Q: A tryptophan sits amid the strands that form this site on dTDP-4-dehydrorhamnose 3,5-epimerase from Alphaproteobacteria. The binder is a nanobody.

The target sequence is: MIFTPLALNGAYRIDLERRGDHRGSFARLFCQEEFRQHGLTDVWSQCNVSHSVQKGTLRGMHFQRPPKADAKLVKCMAGSVFDVIVDLRRSSETYGRWVSVTLTSEGGEMIYVPQGFAHGFQTLTENAQLLYFHSDSYSPEHEGGFHHADVEVGITWPLEIASLSDRDKTLPPLSKVEPVS

The starting binder is: QVQLVESGGGLVQAGGSLRLSCAASGRNFRYAPMGWYRQAPGKQRELVAAIDFGGSTKYGDFVKGRFTISRGNAKNTVYLQMNSLSVEDTAVYYCAASGADGVNIKGVTEPYYNYWGQGTQVTVSS

The two are predicted to dock like this:
Amino acid sequence: MIFTPLALNGAYRIDLERRGDHRGSFARLFCQEEFRQHGLTDVWSQCNVSHSVQKGTLRGMHFQRPPKADAKLVKCMAGSVFDVIVDLRRSSETYGRWVSVTLTSEGGEMIYVPQGFAHGFQTLTENAQLLYFHSDSYSPEHEGGFHHADVEVGITWPLEIASLSDRDKTLPPLSKVEPVS
Amino acid sequence: QVQLVESGGGLVQAGGSLRLSCAASGRNFRYAPMGWYRQAPGKQRELVAAIDFGGSTKYGDFVKGRFTISRGNAKNTVYLQMNSLSVEDTAVYYCAASGADGVNIKGVTEPYYNYWGQGTQVTVSS
Repeated sequence: MIFTPLALNGAYRIDLERRGDHRGSFARLFCQEEFRQHGLTDVWSQCNVSHSVQKGTLRGMHFQRPPKADAKLVKCMAGSVFDVIVDLRRSSETYGRWVSVTLTSEGGEMIYVPQGFAHGFQTLTENAQLLYFHSDSYSPEHEGGFHHADVEVGITWPLEIASLSDRDKTLPPLSKVEPVS
Repeated sequence: QVQLVESGGGLVQAGGSLRLSCAASGRNFRYAPMGWYRQAPGKQRELVAAIDFGGSTKYGDFVKGRFTISRGNAKNTVYLQMNSLSVEDTAVYYCAASGADGVNIKGVTEPYYNYWGQGTQVTVSS
């Protein structure tokens, strides 16, 4: 696997290294030793799959607070998405800054999201599917979010929004959200 | 394997114009911030111009409206139109691209760029 730091400390773009022949290819999605060598979490409590029907579907921005803070490894299994992370760590020099990685099923791109980050995405194709590895279980009592169009964060989304949940429509601006960690 | 290849440098008289091009390959740069840096002999590398996928731009203070960054239709190519060149613009010009596919361009600094070209020489004669 190829690890590229994303200028938000602890966040990485991770690219698969495919080995193939006339039958197809093989690649590691996760290797505990390689993650430990980069100081990344190597223990996952849950794995989840999402399916989004419409191109331009937006989900986010979501986070989970201590003691249920969540680190993620995210891979696209079908279609493609514009995956966005935002640094919400109180003491971080990059607090409120965002980066994205375009995740495609064919390209084999992944994003590692540290604890203390918000996460969201917009689908670039119909029927996009994401695989998630989570370092902690889902906890409604520790869940929070902020609005995807927050002007201070200033996320540039590549498409018009085709679908957005009622919850995500009503998320607060970042100025009304306590730092995650 | 990622490669950034600059072209369009050369010798030009003061007051003249040049157009630099950068072709990025080896991954999809459609959404990645791209930009131009320059380094004159004995000086530190400095920002010339940067552009995000939405077309928002940032320029070094010394540009003073003389240079324009733009992005090709395929988004893997970036251009720098340089007008009203002076001797002080003599430097090696480097193309750069981020490993991230999107960032707020106004907050982007040199450490955000993971990929760099070999540079192209621009020489402005009096």

How do the two meet?

A: Counting straight along each chain, without antibody numbering, that tryptophan is target W98. The binder's CDR3 runs along the strand from target R97 to T102 and also reaches target T4, P5 and A7. CDR1 and CDR2 lie against target F82 and P158, and CDR1 also meets target R13. All structures and binding effects here are computed, and none of these binders has been made or tested.

Q: What is the expected outcome of F53L+A100K relative to the start?

A: Binding is likely much impaired. In the start, binder F53 rests on target F82, T156 and P158, and binder A100 on target V99. The mutant has no reliable pose. Losing an aromatic ring or placing a long, charged lysine beside a valine could each be costly, but their effects cannot be separated.

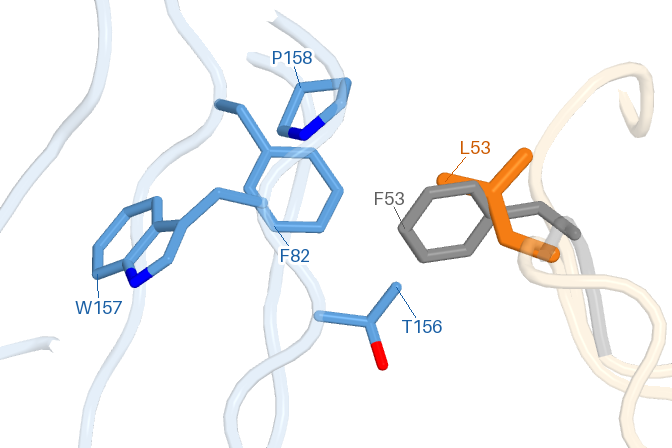
F53L is overlaid on the earlier pose, with the old side chain gray, the new one orange, and target F82, T156, W157 and P158 blue. Each close-up shows one of several predicted models, with close polar atoms joined by dashes; the text follows the consensus of the predictions, so the two can differ.

Q: Is R27E bad news for binding?

A: Yes, it is predicted to be bad news. Binder R27 in CDR1 lies against target R13 despite their like charges. Glutamate might seem a natural partner, yet the mutant cannot be placed with confidence. Perhaps the arginine's packing is worth more than the repulsion costs.

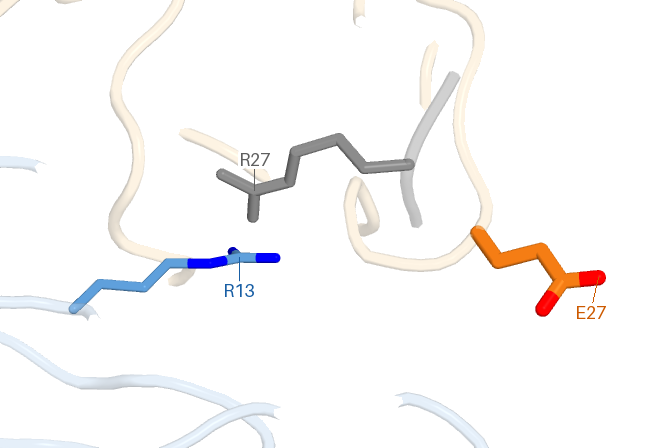
R27E is shown with target R13.

Q: Is N114D harmful or helpful?

A: Harmful, according to the prediction. Binder N114 touches target T4 and hydrogen bonds to the backbone of target P5, whereas the mutant's pose is uncertain. Aspartate has a similar shape but lacks the amide donor, which that bond probably needs.

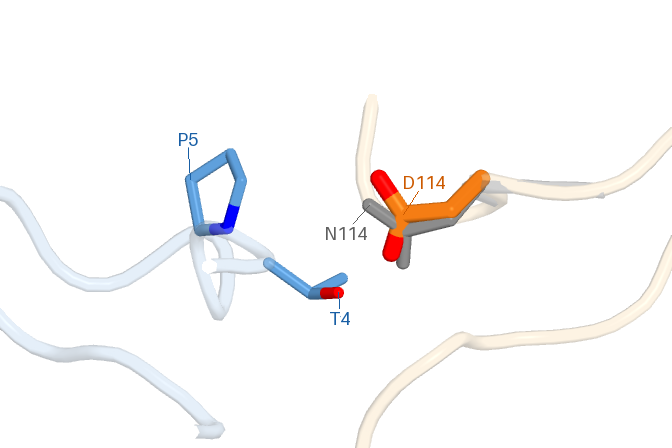
N114D is overlaid on the earlier pose beside target T4 and P5.

Q: Suppose V103K+Y115R is introduced. What happens to binding?

A: It is expected to weaken greatly. Binder V103 sits against target V99, while binder Y115 only grazes target T4. No dependable pose emerges with the two new positive charges. Spoiling the nonpolar valine contact is a plausible cause, though the arginine may contribute.

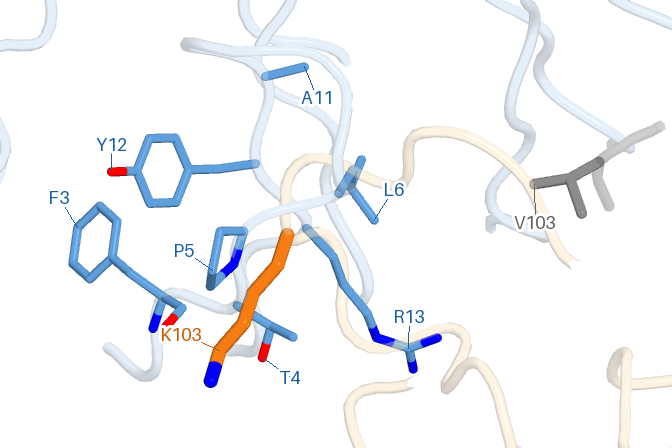
V103K is overlaid on the earlier pose, with target residues including T4, L6 and R13.

Q: Is D101N+G102N an upgrade?

A: No, a large predicted downgrade. Binder D101 and G102 both pair their backbones with target S100, and D101 also contacts target V101 and hydrogen bonds to target T102. The mutant has no convincing placement. This close pairing may depend on the aspartate's charge, the glycine's small size, or both.

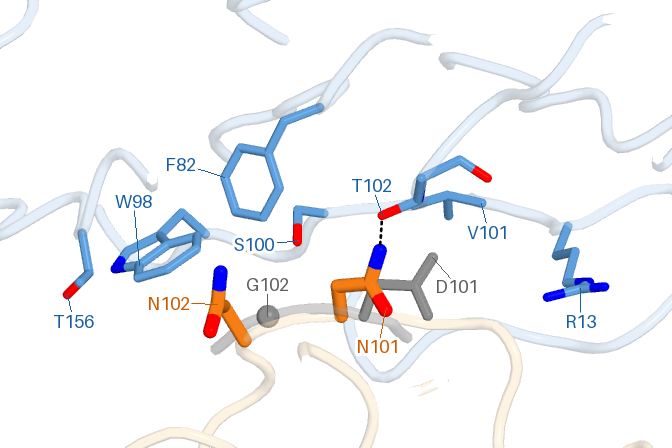
D101N+G102N is shown with target residues including R13, S100, V101 and T102.

Q: How is D101H expected to compare with the running best?

A: Binding is likely impaired, so the start remains the running best. The pose is again uncertain, even with binder G102 intact. A bulkier, mostly neutral ring probably cannot reproduce the aspartate's fit against target V101 and its hydrogen bonds to target T102.

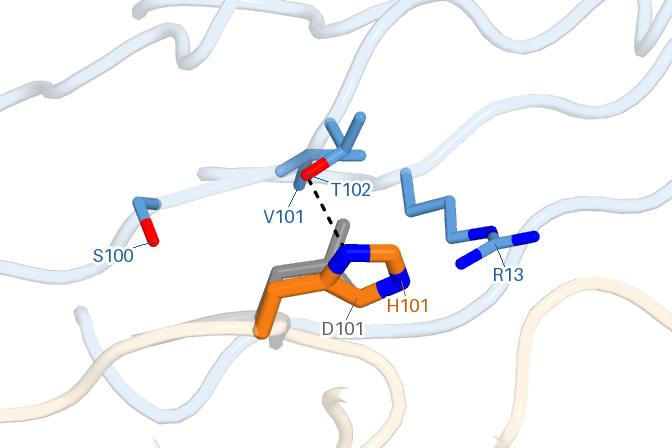
D101H is shown with target R13, S100, V101 and T102.

Q: Does G99A spell bad news?

A: No, the prediction is good news, and this mutant becomes the running best. Binder G99 only skims target L6 and R13. Alanine settles against target T4, and its backbone hydrogen bonds to target R13. The methyl group may fill a small gap while steadying a flexible stretch of CDR3.

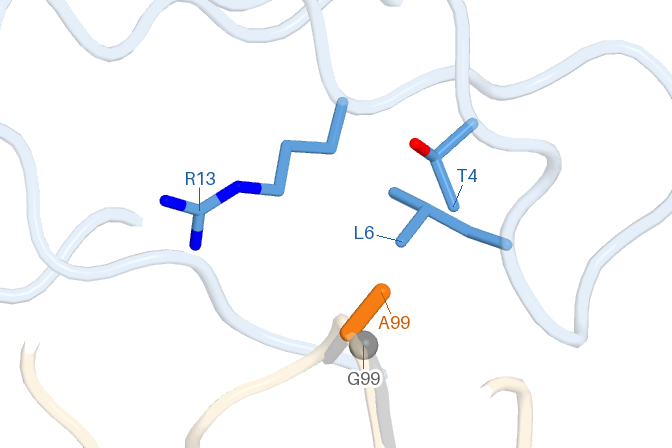
G99A is shown with target T4, L6 and R13.

Q: With G99A carried forward, does K106R+Y112W harm or help?

A: Neither, as modelled, and the pair is not kept. Binder position 106 has no lasting target contact as lysine or arginine. In the running best, binder Y112 rests on target A7, and tryptophan reaches target V99 as well. The wider contact brings no evident net gain.

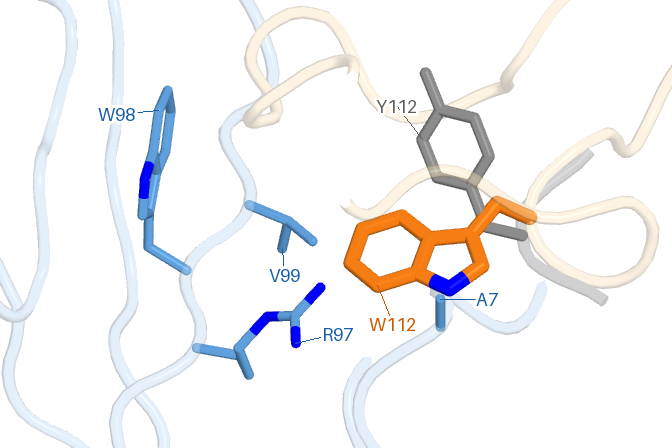
Y112W is shown with target A7, R97, W98 and V99.

Q: What happens if Y31I+G102L goes in?

A: Predicted binding weakens. Binder Y31 by now only brushes target T102 and L124, and isoleucine brushes just T102. Binder L102 keeps the backbone bonds to target S100 and adds contact with target F82 and W98. The pose shifts: binder N104 gains packing and a backbone bond with target W98, while binder F53 leaves target T156. The new contacts may come at the price of a poorer overall fit, but neither edit can be blamed alone.

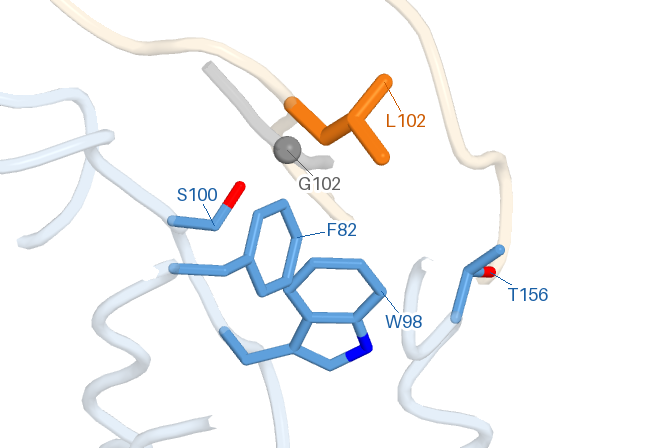
G102L is shown with target F82, W98, S100 and T156.

Q: Does N104P+P111E count as an upgrade?

A: Yes, a predicted upgrade, and both edits join G99A in the running best. Binder N104 hardly meets target W98, whereas proline lies against it, as prolines often do with aromatic rings. Binder position 111 goes from no stable contact to a light touch on target A7. Elsewhere, binder Y112 regains target V99, binder F53 loses target T156, and binder D101 loses a hydrogen bond to target T102. The proline is a tempting explanation, but the credit belongs to the pair.

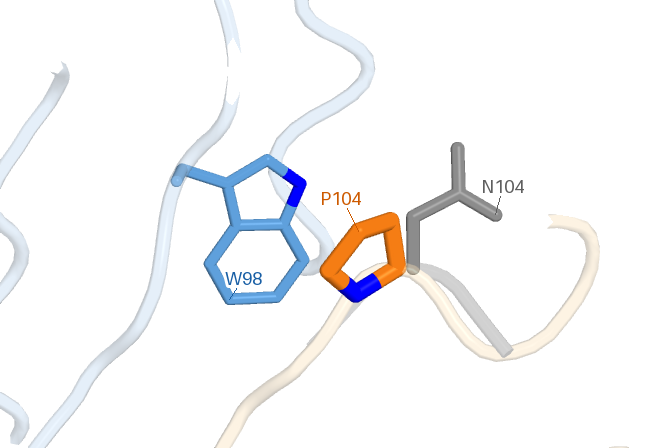
N104P is shown with target W98.

Q: What is the expected outcome of G102Y against that running best?

A: Binding is likely severely impaired. Binder G102 holds its backbone close to target S100, and with tyrosine there is no trustworthy pose. The mutants containing asparagine or leucine here also fare worse, although each carries another edit. Together they suggest that a sizeable side chain is hard to accommodate without disturbing the fit.

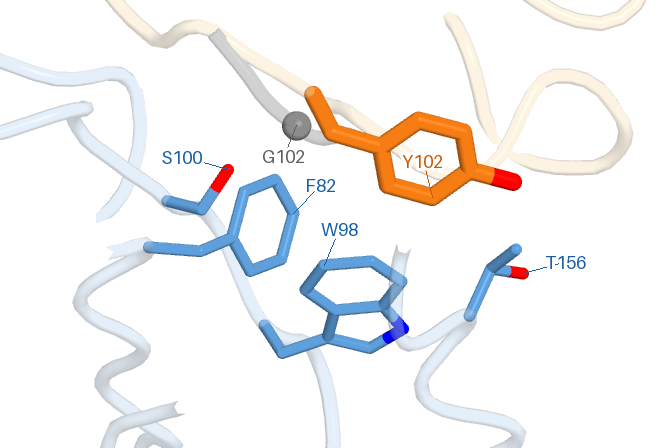
G102Y is shown with target F82, W98, S100 and T156.

Q: Is V103Y bad news?

A: No, neither good nor bad in the prediction, so valine stays. In this background either residue makes only glancing contact with target W98 and V99, and the mutant loses the contact of binder Y31 with target T102. The ring seems to find room but little to hold.

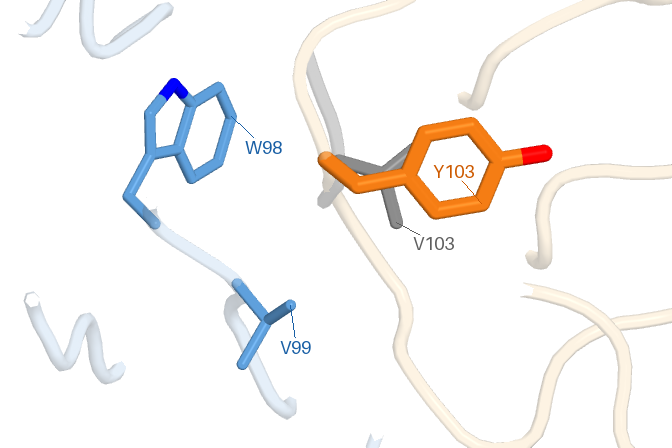
V103Y is shown with target W98 and V99.

Q: Is A99W harmful or helpful?

A: Very harmful, by the prediction. Binder A99 fits against target T4 with its backbone bonded to target R13, and the tryptophan mutant has no credible pose. A space that suits a methyl group is probably too tight for an indole.

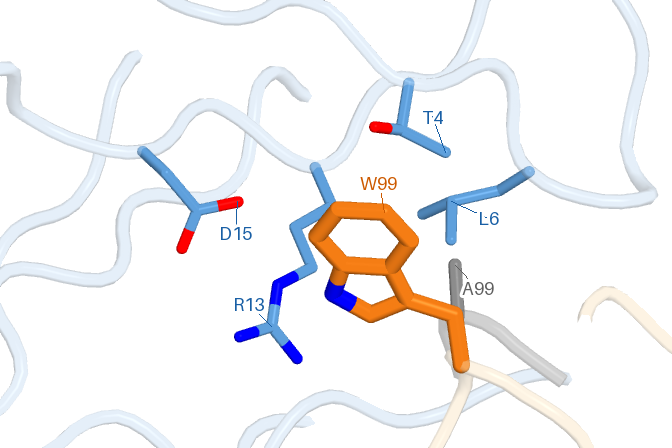
A99W is shown with target T4, L6, R13 and D15.

Q: Suppose the binder carries Y112F. What follows?

A: Binding is expected to weaken, so tyrosine stays. Both rings rest on target A7 and V99, and the contacts do not explain the difference. Since tryptophan is tolerated alongside K106R, a polar group on the ring may matter, but that is conjecture.

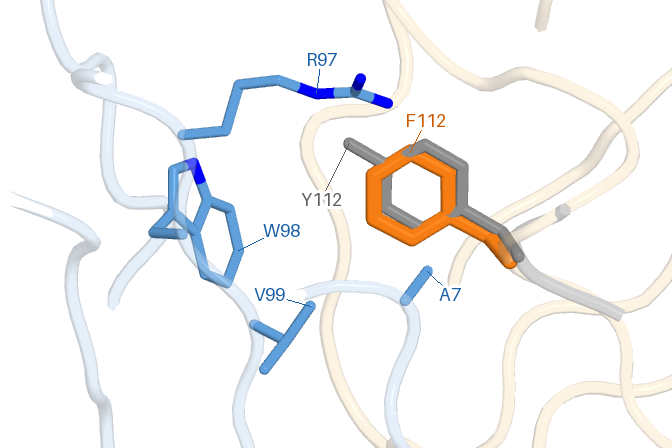
Y112F is shown with target A7, R97, W98 and V99.

Q: Is V108I an upgrade?

A: Yes, a computed upgrade, and it enters the running best. Neither valine nor isoleucine at this CDR3 position keeps steady contact with the target, so the contacts offer no explanation. An effect on the loop's own shape is possible.

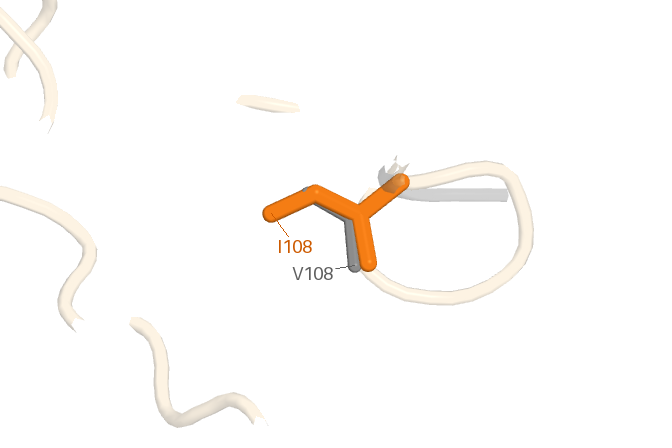
V108I is shown with no target residue close enough to be drawn.

Q: Which design is best overall?

A: The one carrying G99A+N104P+V108I+P111E, which is predicted to be far better than the start and has a confidently modelled interface.

Its sequence is: QVQLVESGGGLVQAGGSLRLSCAASGRNFRYAPMGWYRQAPGKQRELVAAIDFGGSTKYGDFVKGRFTISRGNAKNTVYLQMNSLSVEDTAVYYCAASAADGVPIKGITEEYYNYWGQGTQVTVSS

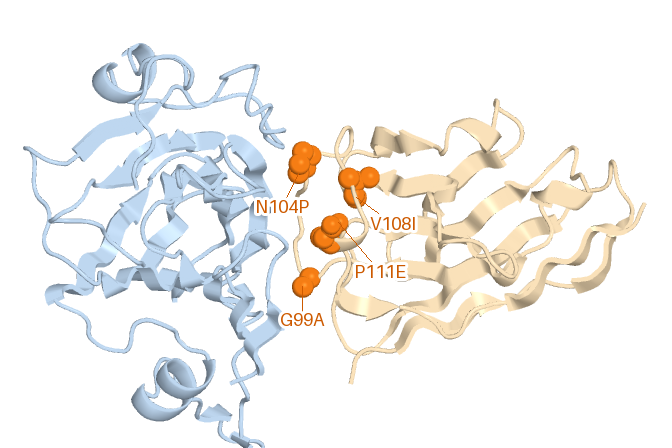
The whole final complex is shown with the target pale blue, the binder pale orange, and side chains that differ from the start as orange spheres.

Q: What does this target want from a binder?

A: The predictions favor a CDR3 that pairs its backbone with target S100 through binder D101 and G102. In the final design, that aspartate also forms a salt bridge with target R13 and a hydrogen bond to the backbone of target T102. Around this core, they favor a small binder A99 against target T4, binder P104 on target W98 (introduced together with binder E111), the aromatic binder Y112 across target A7 and V99, and the amide of binder N114 at the backbone of target P5. Binder I108 is favored without any steady contact.

Outside CDR3, the favored design keeps binder R27 against target R13, binder Y31 on target T102, and binder F53 on target F82 and P158.

The predictions disfavor large rings at binder positions 99 and 102, histidine at 101, negative charge at 27 or 114, and removal of the hydroxyl at 112. Lysine at binder position 100 or 103, beside the nonpolar target V99, also looks unfavorable, though that evidence comes only from paired edits.